Biochemist: The target is a GTP binding protein from Yushanvirus: MQEEFRIIIAGSRGFNVEQDFQFMCGWLDHLLRNKVAQGCRIIIICGKARGGDAAGETYAKLRGYDIEYYEPQWNIVTPDGKRVTNRRAGMERNEDMGRVANAAAVIWDGTSRGSEHMMRFMQREKKPVRVWRYLEGTLHSL

The starting nanobody, numbered sequentially, is: QVQLVESGGGLVQAGGSLRLSCAASGSISNVNQAGWYRQAPGKQRELVAAIFDGDYIGYADSVKGRFTLSRDNAKNTVYLQMNSLKPEDTAVYYCNVASFKDYWGQGTQVTVSS

Co-folded model of the target and the binder:
């Protein structure tokens, strides 16, 4: 029976620079080093958003790790039969991910509410969170 | 409420060395990330080197083997030792310290002449 380790890799939509991806891979390799050395089956919990979520999926594929996908349920039917947009779908997906994961690695631009929600949920669940505060854009325009 | 003050920039000949220092007004021992970015005119910013979670150090491929990042928590200071400098290292270098909030230095100019 191989021990499993589930980690969320999530991040802001603007994370798309190739050099930053290589930094991310080194950082994630370091975070996972002990679980890999222990022979754990590594499972990446993926939310299927752009940016950091997509980078996490690519990382998993490059390292040969398993992936479990969690997609938001944007459309719901009210009790009276009307179709509406579920504005909480992203948060509900994050909570579902947080319940199954052992830890999270979050690439956060400092403003993404989805990334912030993921971090705070894991903290409330008393599960490890590692954060890369990621800067995009030019430094002068900040 | 951390303020960062950078020093150590300047003009240097290619092949030379500089040591950048970033002194923090408060403790940096419990931040998630500390490091250096750089930006040259007309280019996008580049993450040069960073310490993550106090024990992992990443480097841009363009500086590996030439630059060394370190942190002295007793002095609340982050250092970037830059050796074998090249003209393409010319940029404004910015110190960054981050947790849930991020803090930035004012930038220090490094100019490497050929």
């Amino acid at each position: 029976m191989q021990e499993e380790f589930r980690i969320i890799i999530a991040g802001s939509r603007g994370f798309n620079v190739e050099q930053d991806f290589q930094f991310m891979c080194g950082w994630l390799d370091h975070l996972l080093r002990n679980k890999v050395a222990q022979g754990c089956r590594i499972i990446i919990i993926c939310g299927k958003a752009r940016g950091g979520d997509a980078a996490g999926e690519t990382y998993a594929k490059l390292r040969g790790y398993d992936i479990e996908y969690y997609e938001p349920q944007w459309n719901i039917v009210t009790p009276d039969g009307k179709r509406v947009t579920n504005r909480r779908a992203g948060m509900e997906r994050n909570e579902d991910m947080g319940r199954v994961a052992n830890a999270a690695a979050v690439i956060w631009d400092g403003t993404s509410r989805g990334s912030e929600h993921m971090m705070r949920f894991m903290q409330r669940e008393k599960k490890p969170v590692r954060v890369w505060r990621y800067l995009e854009g030019t430094l002068h325009s900040l | 409420q951390v303020q960062l003050v950078e020093s150590g920039g300047g003009l240097v000949q290619a092949g030379g060395s500089l040591r950048l220092s970033c002194a923090a007004s408060g403790s940096i021992s419990n931040v998630n990330q500390a490091g250096w970015y750089r930006q040259a005119p007309g280019k996008q910013r580049e993450l040069v080197a960073a310490i993550f979670d106090g024990d992992y150090i990443g480097y841009a491929d363009s500086v590996k083997g030439r630059f060394t990042l370190s942190r002295d928590n007793a002095k609340n200071t982050v250092y970037l030792q830059m050796n074998s400098l090249k003209p393409e290292d010319t940029a404004v270098y910015y110190c960054n310290v981050a947790s849930f909030k991020d803090y930035w230095g004012q930038g220090t100019q490094v100019t490497v002449s050929s």

Structural biologist: All structures and binding effects here are computed predictions, not experimental measurements.

Biochemist: Does F52L/D102T compromise binding relative to the starting design?

Structural biologist: No, it's a predicted improvement and becomes the baseline. In CDR2, leucine keeps phenylalanine's contacts with the target's F23, W27 and W132. In CDR3, threonine gives up aspartate's salt bridge to target R133 but still packs there and also reaches L135. Both suit a largely hydrophobic surface, though neither swap can take the credit alone.

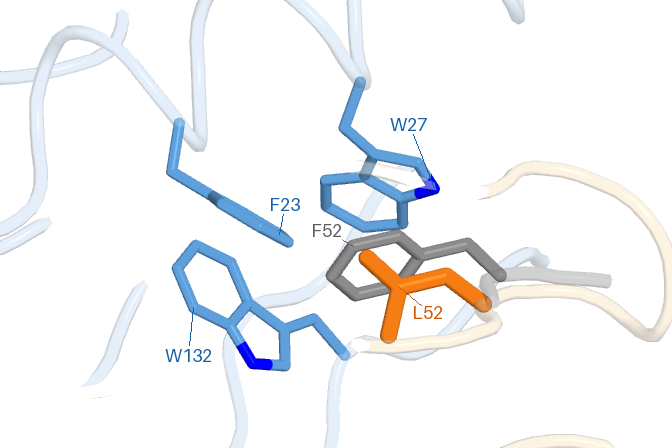
F52L beside target F23, W27 and W132, with the old side chain gray, the new one orange and target residues blue. Dashes in these pictures mark polar contacts in a single prediction; only those that persist from model to model count as bonds in the text.

Biochemist: Predict the direction in which Y56N shifts affinity.

Structural biologist: Downward; affinity likely drops sharply. This CDR2 tyrosine lies against G26, W27 and H30 on a target helix. Asparagine keeps the last two but loses G26, and binder L52 slips off target F23. A small polar group probably cannot replace the ring's broad face.

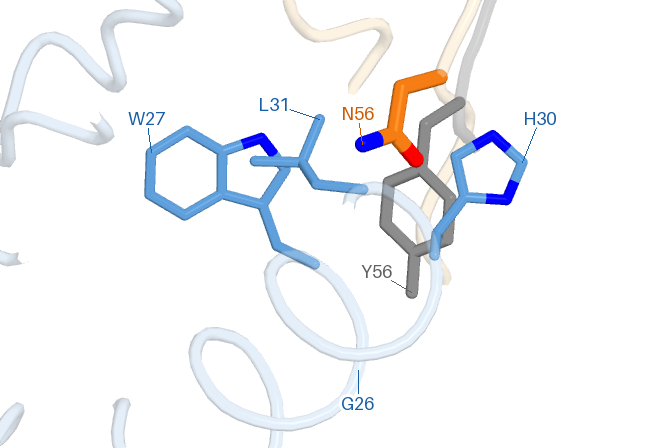
Y56N beside target G26, W27, H30 and L31.

Biochemist: How does L52P alter the interaction?

Structural biologist: The modelled interaction is diminished. Proline still meets the target's W27 and W132 but misses F23. Its shorter reach and constrained backbone may cost more than a salt bridge gained between binder D53 and target R130 repays.

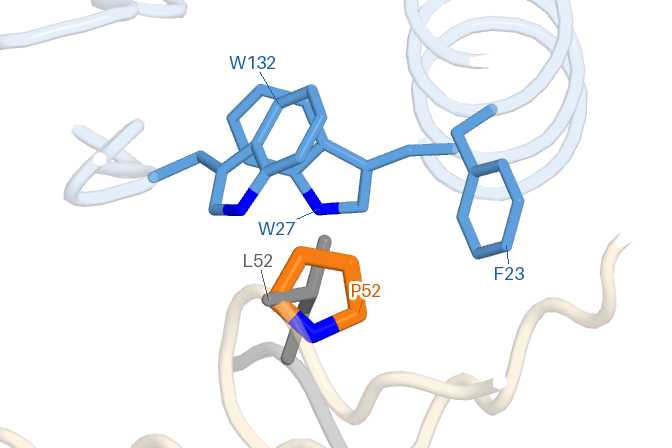
L52P beside target F23, W27 and W132.

Biochemist: Is the L52F/Y59R variant going to bind worse?

Structural biologist: Yes, worse, by prediction. The restored phenylalanine meets the same three target aromatics as leucine, while CDR2 position 59 only grazes target F23 with either side chain. Binder N96 and T102 lose hold of target L135, but I can't assign that to one swap.

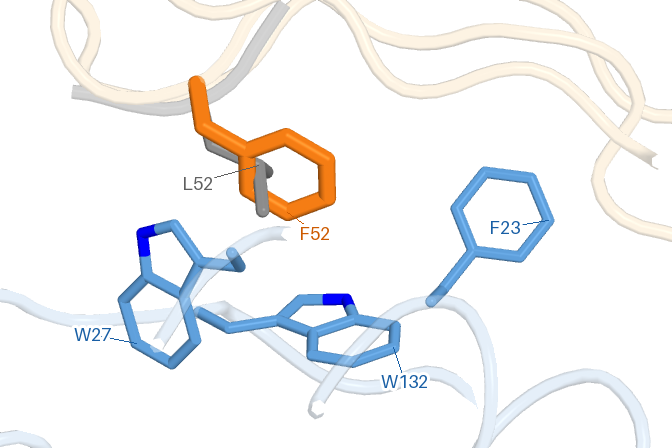
L52F beside target F23, W27 and W132.

Biochemist: If Y56R were adopted, would it be worth keeping?

Structural biologist: No, predicted binding declines steeply. Arginine keeps the target's G26 and W27 and trades H30 for F23. The nanobody shifts, and its framework R45 loses contacts with target L135, E136 and L139. As with asparagine, I infer that this helix prefers a flat ring.

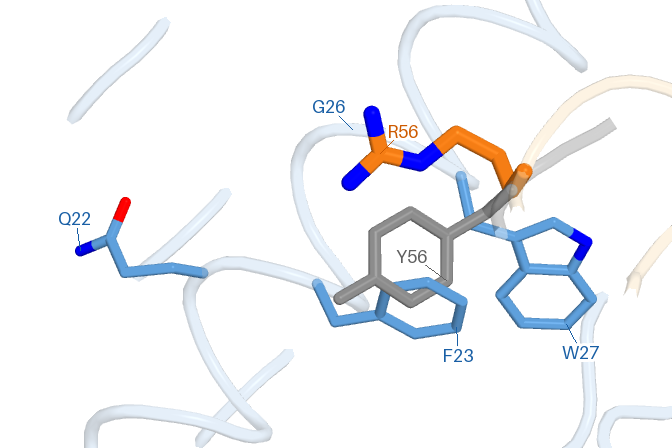
Y56R beside target Q22, F23, G26 and W27, with the old binder laid onto the new pose.

Biochemist: Does L52Q compromise binding relative to the baseline?

Structural biologist: Yes, severely, in the model. Glutamine retains the target's W27 and W132 but loses F23, and binder N96 and T102 come away from target L135. A polar amide is probably a poor substitute for leucine among these aromatic rings.

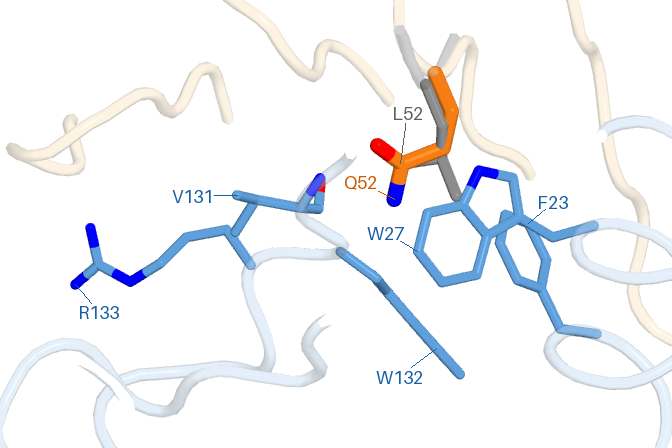
L52Q beside target F23, W27, V131, W132 and R133.

Biochemist: Which way does D55G shift affinity?

Structural biologist: Upward; affinity likely rises, and this becomes the baseline. Both aspartate and glycine merely brush target H30, but the nanobody resettles. Its D53 gains a salt bridge to target R130 and hydrogen bonds with W27 and V131, while its R45 loses contacts around target L135 to L139. Glycine may let CDR2 bend into a better fit.

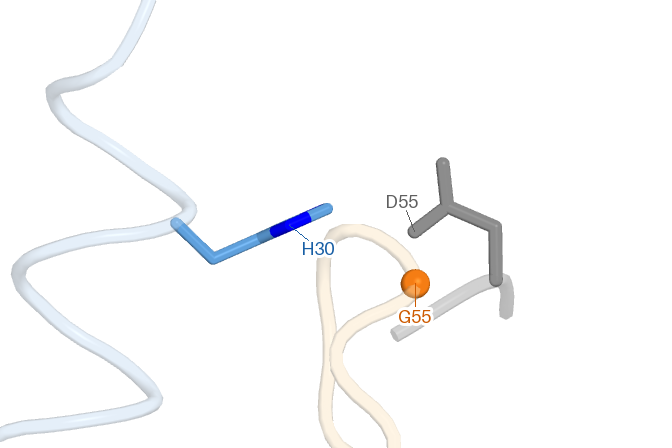
D55G beside target H30.

Biochemist: State how G58E alters the interaction.

Structural biologist: It is greatly diminished in the prediction. This CDR2 glycine hardly reaches target F23. Glutamate packs against it, but the pose moves, suggesting that a side chain here disturbs the fit.

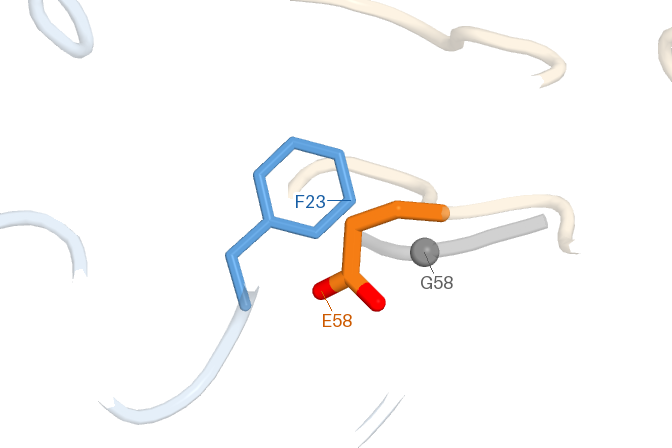
G58E beside target F23.

Biochemist: Is the D53F variant going to bind worse?

Structural biologist: Yes, much worse, as computed. The CDR2 aspartate pairs with target R130, hydrogen-bonds to V131's backbone and uses its own backbone to bond with W27. Phenylalanine keeps only packing against R130, and the binder shifts. A ring cannot supply the carboxylate's charge or hydrogen bonds, which probably explains the drop.

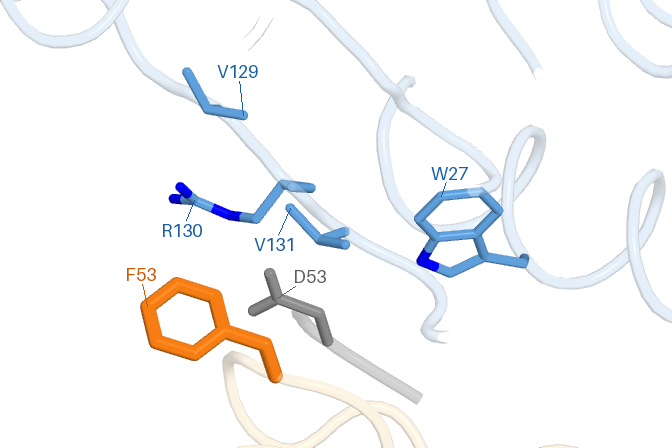
D53F beside target W27, V129, R130 and V131.

Biochemist: Would D53L/Y56F be worth keeping?

Structural biologist: No, expected binding falls a long way. Phenylalanine preserves tyrosine's contacts with the target helix and adds F23, but leucine scarcely meets target R130, and the pose changes. Given the previous round, I suspect the missing aspartate, though the swaps aren't separated.

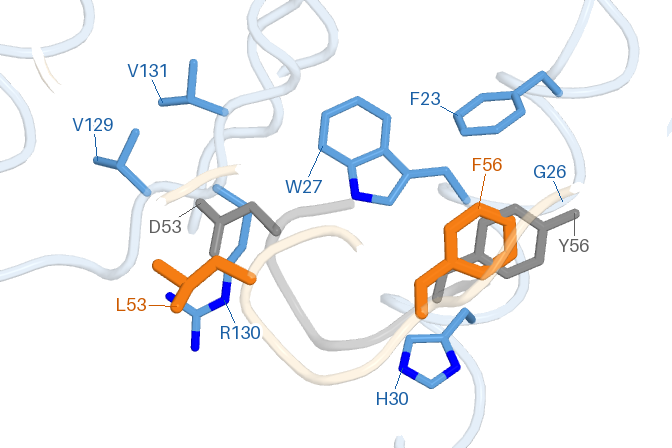
D53L/Y56F beside target F23, G26, W27, H30, R130 and V131.

Biochemist: Does S99Q/T102R compromise binding?

Structural biologist: Yes, the prediction is that it does. In CDR3, serine only skims target R133, whereas glutamine bonds to it through the backbone. Arginine replaces threonine's packing on R133 with hydrogen bonds to the target backbone at R133 and Y134, plus contact with L135. However, it puts positive charge beside R133's own, and that repulsion may outweigh the gains. The binder also shifts, its F100 leaving target R120.

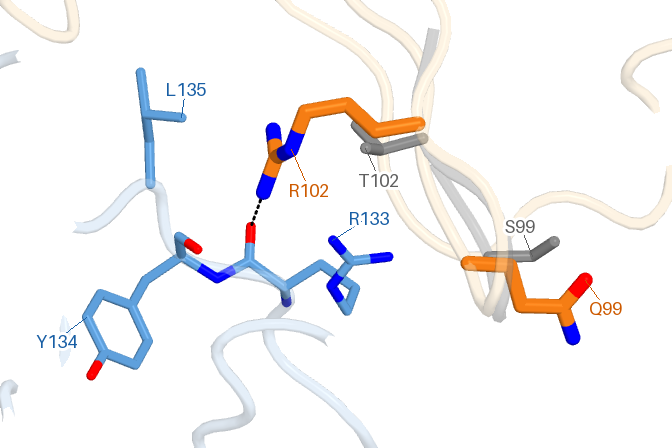
S99Q/T102R beside target R133, Y134 and L135.

Biochemist: Predict the direction for G55T/Y59R.

Structural biologist: Downward; affinity likely plunges. Threonine loses glycine's faint contact with target H30, and arginine just grazes F23, where tyrosine has no stable contact. The pose moves, and binder D53 loses its grip on target V131. That fits a need for flexibility at 55, though Y59R may contribute.

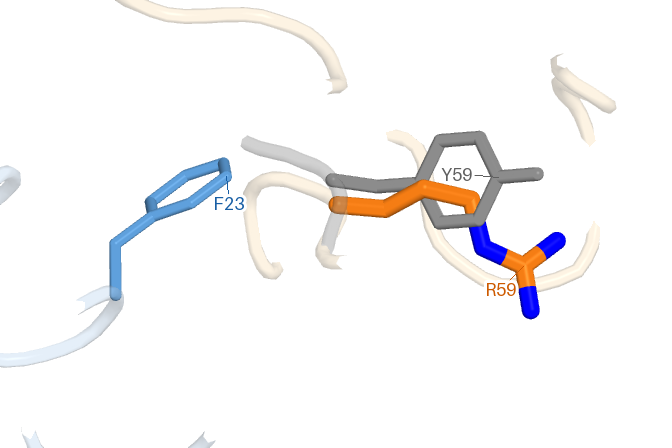
Y59R beside target F23.

Biochemist: How does G58R/F100Y alter the interaction?

Structural biologist: The predicted interaction is greatly diminished. In the baseline, CDR3's F100 rests on M119, R120 and Q123 of another target helix, and binder G58 sits near target F23. The variant has no reliable pose, so contacts can't explain the result or apportion it between the swaps.

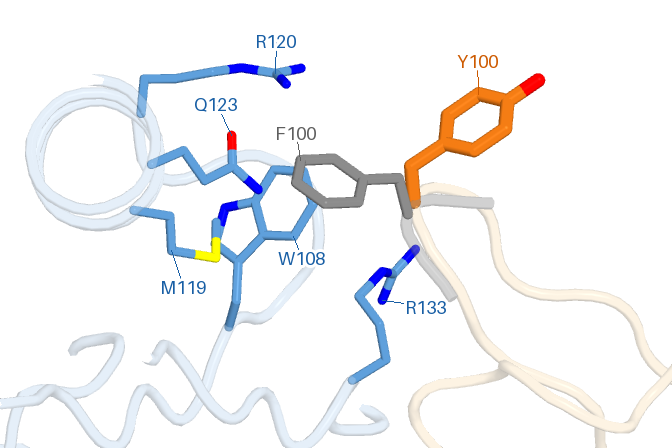
F100Y beside target W108, M119, R120, Q123 and R133, with the variant laid onto the earlier design's pose.

Biochemist: Is the G58P variant going to bind worse?

Structural biologist: Yes, worse in the model, though less drastically than with glutamate. Proline turns glycine's glancing contact with target F23 into packing, yet the nanobody moves again. Glycine's small size or backbone freedom seems to matter more.

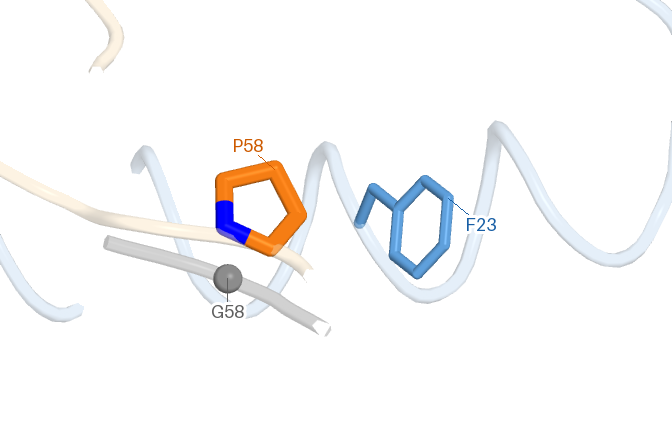
G58P beside target F23.

Biochemist: If G58F/F100L were adopted, would it be worth keeping?

Structural biologist: No, computed binding declines heavily. Phenylalanine at 58 packs against target F23, while leucine at 100 exchanges the target's M119, R120 and Q123 for W108, and the pose shifts. Either added bulk at 58 or the lost ring at 100 could be responsible.

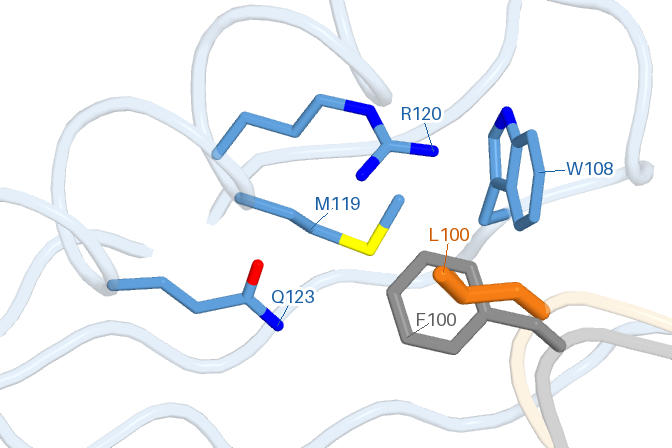
F100L beside target W108, M119, R120 and Q123.

Biochemist: Which design comes out best overall?

Structural biologist: F52L/D55G/D102T, which has a confidently modelled interface and is predicted to bind far better than the start: QVQLVESGGGLVQAGGSLRLSCAASGSISNVNQAGWYRQAPGKQRELVAAILDGGYIGYADSVKGRFTLSRDNAKNTVYLQMNSLKPEDTAVYYCNVASFKTYWGQGTQVTVSS

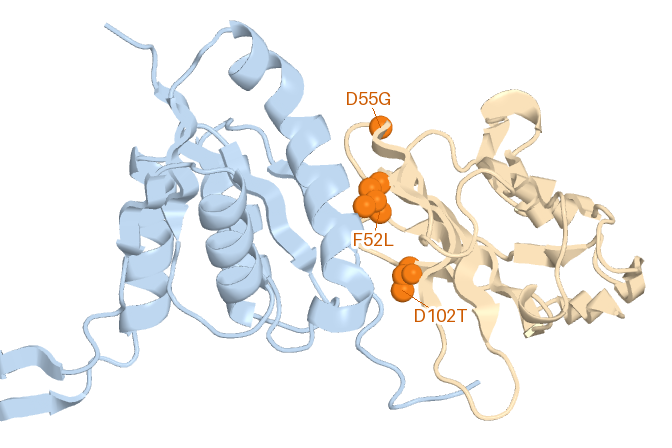
The final complex, with the target pale blue, the binder pale orange and side chains that differ from the start as orange spheres.

Biochemist: What does this target want from a binder?

Structural biologist: In CDR2, the predictions favor leucine at 52 against target W27 and W132, aspartate at 53 for target R130 and V131, and an aromatic ring at 56 across target G26, W27 and H30. They prefer glycine at 55 and 58, probably for room and flexibility.

In CDR3, the best design places F100 on target M119, R120 and Q123, and neutral T102 against R133, although neither position is varied alone. Binder Q33 and A98 also hold target R133, while framework Y37 and W104 cover target L135.

The predictions argue against proline or glutamine at 52, hydrophobic replacements at 53, asparagine or arginine at 56, side chains at 58 and, more tentatively, positive charge beside target R133.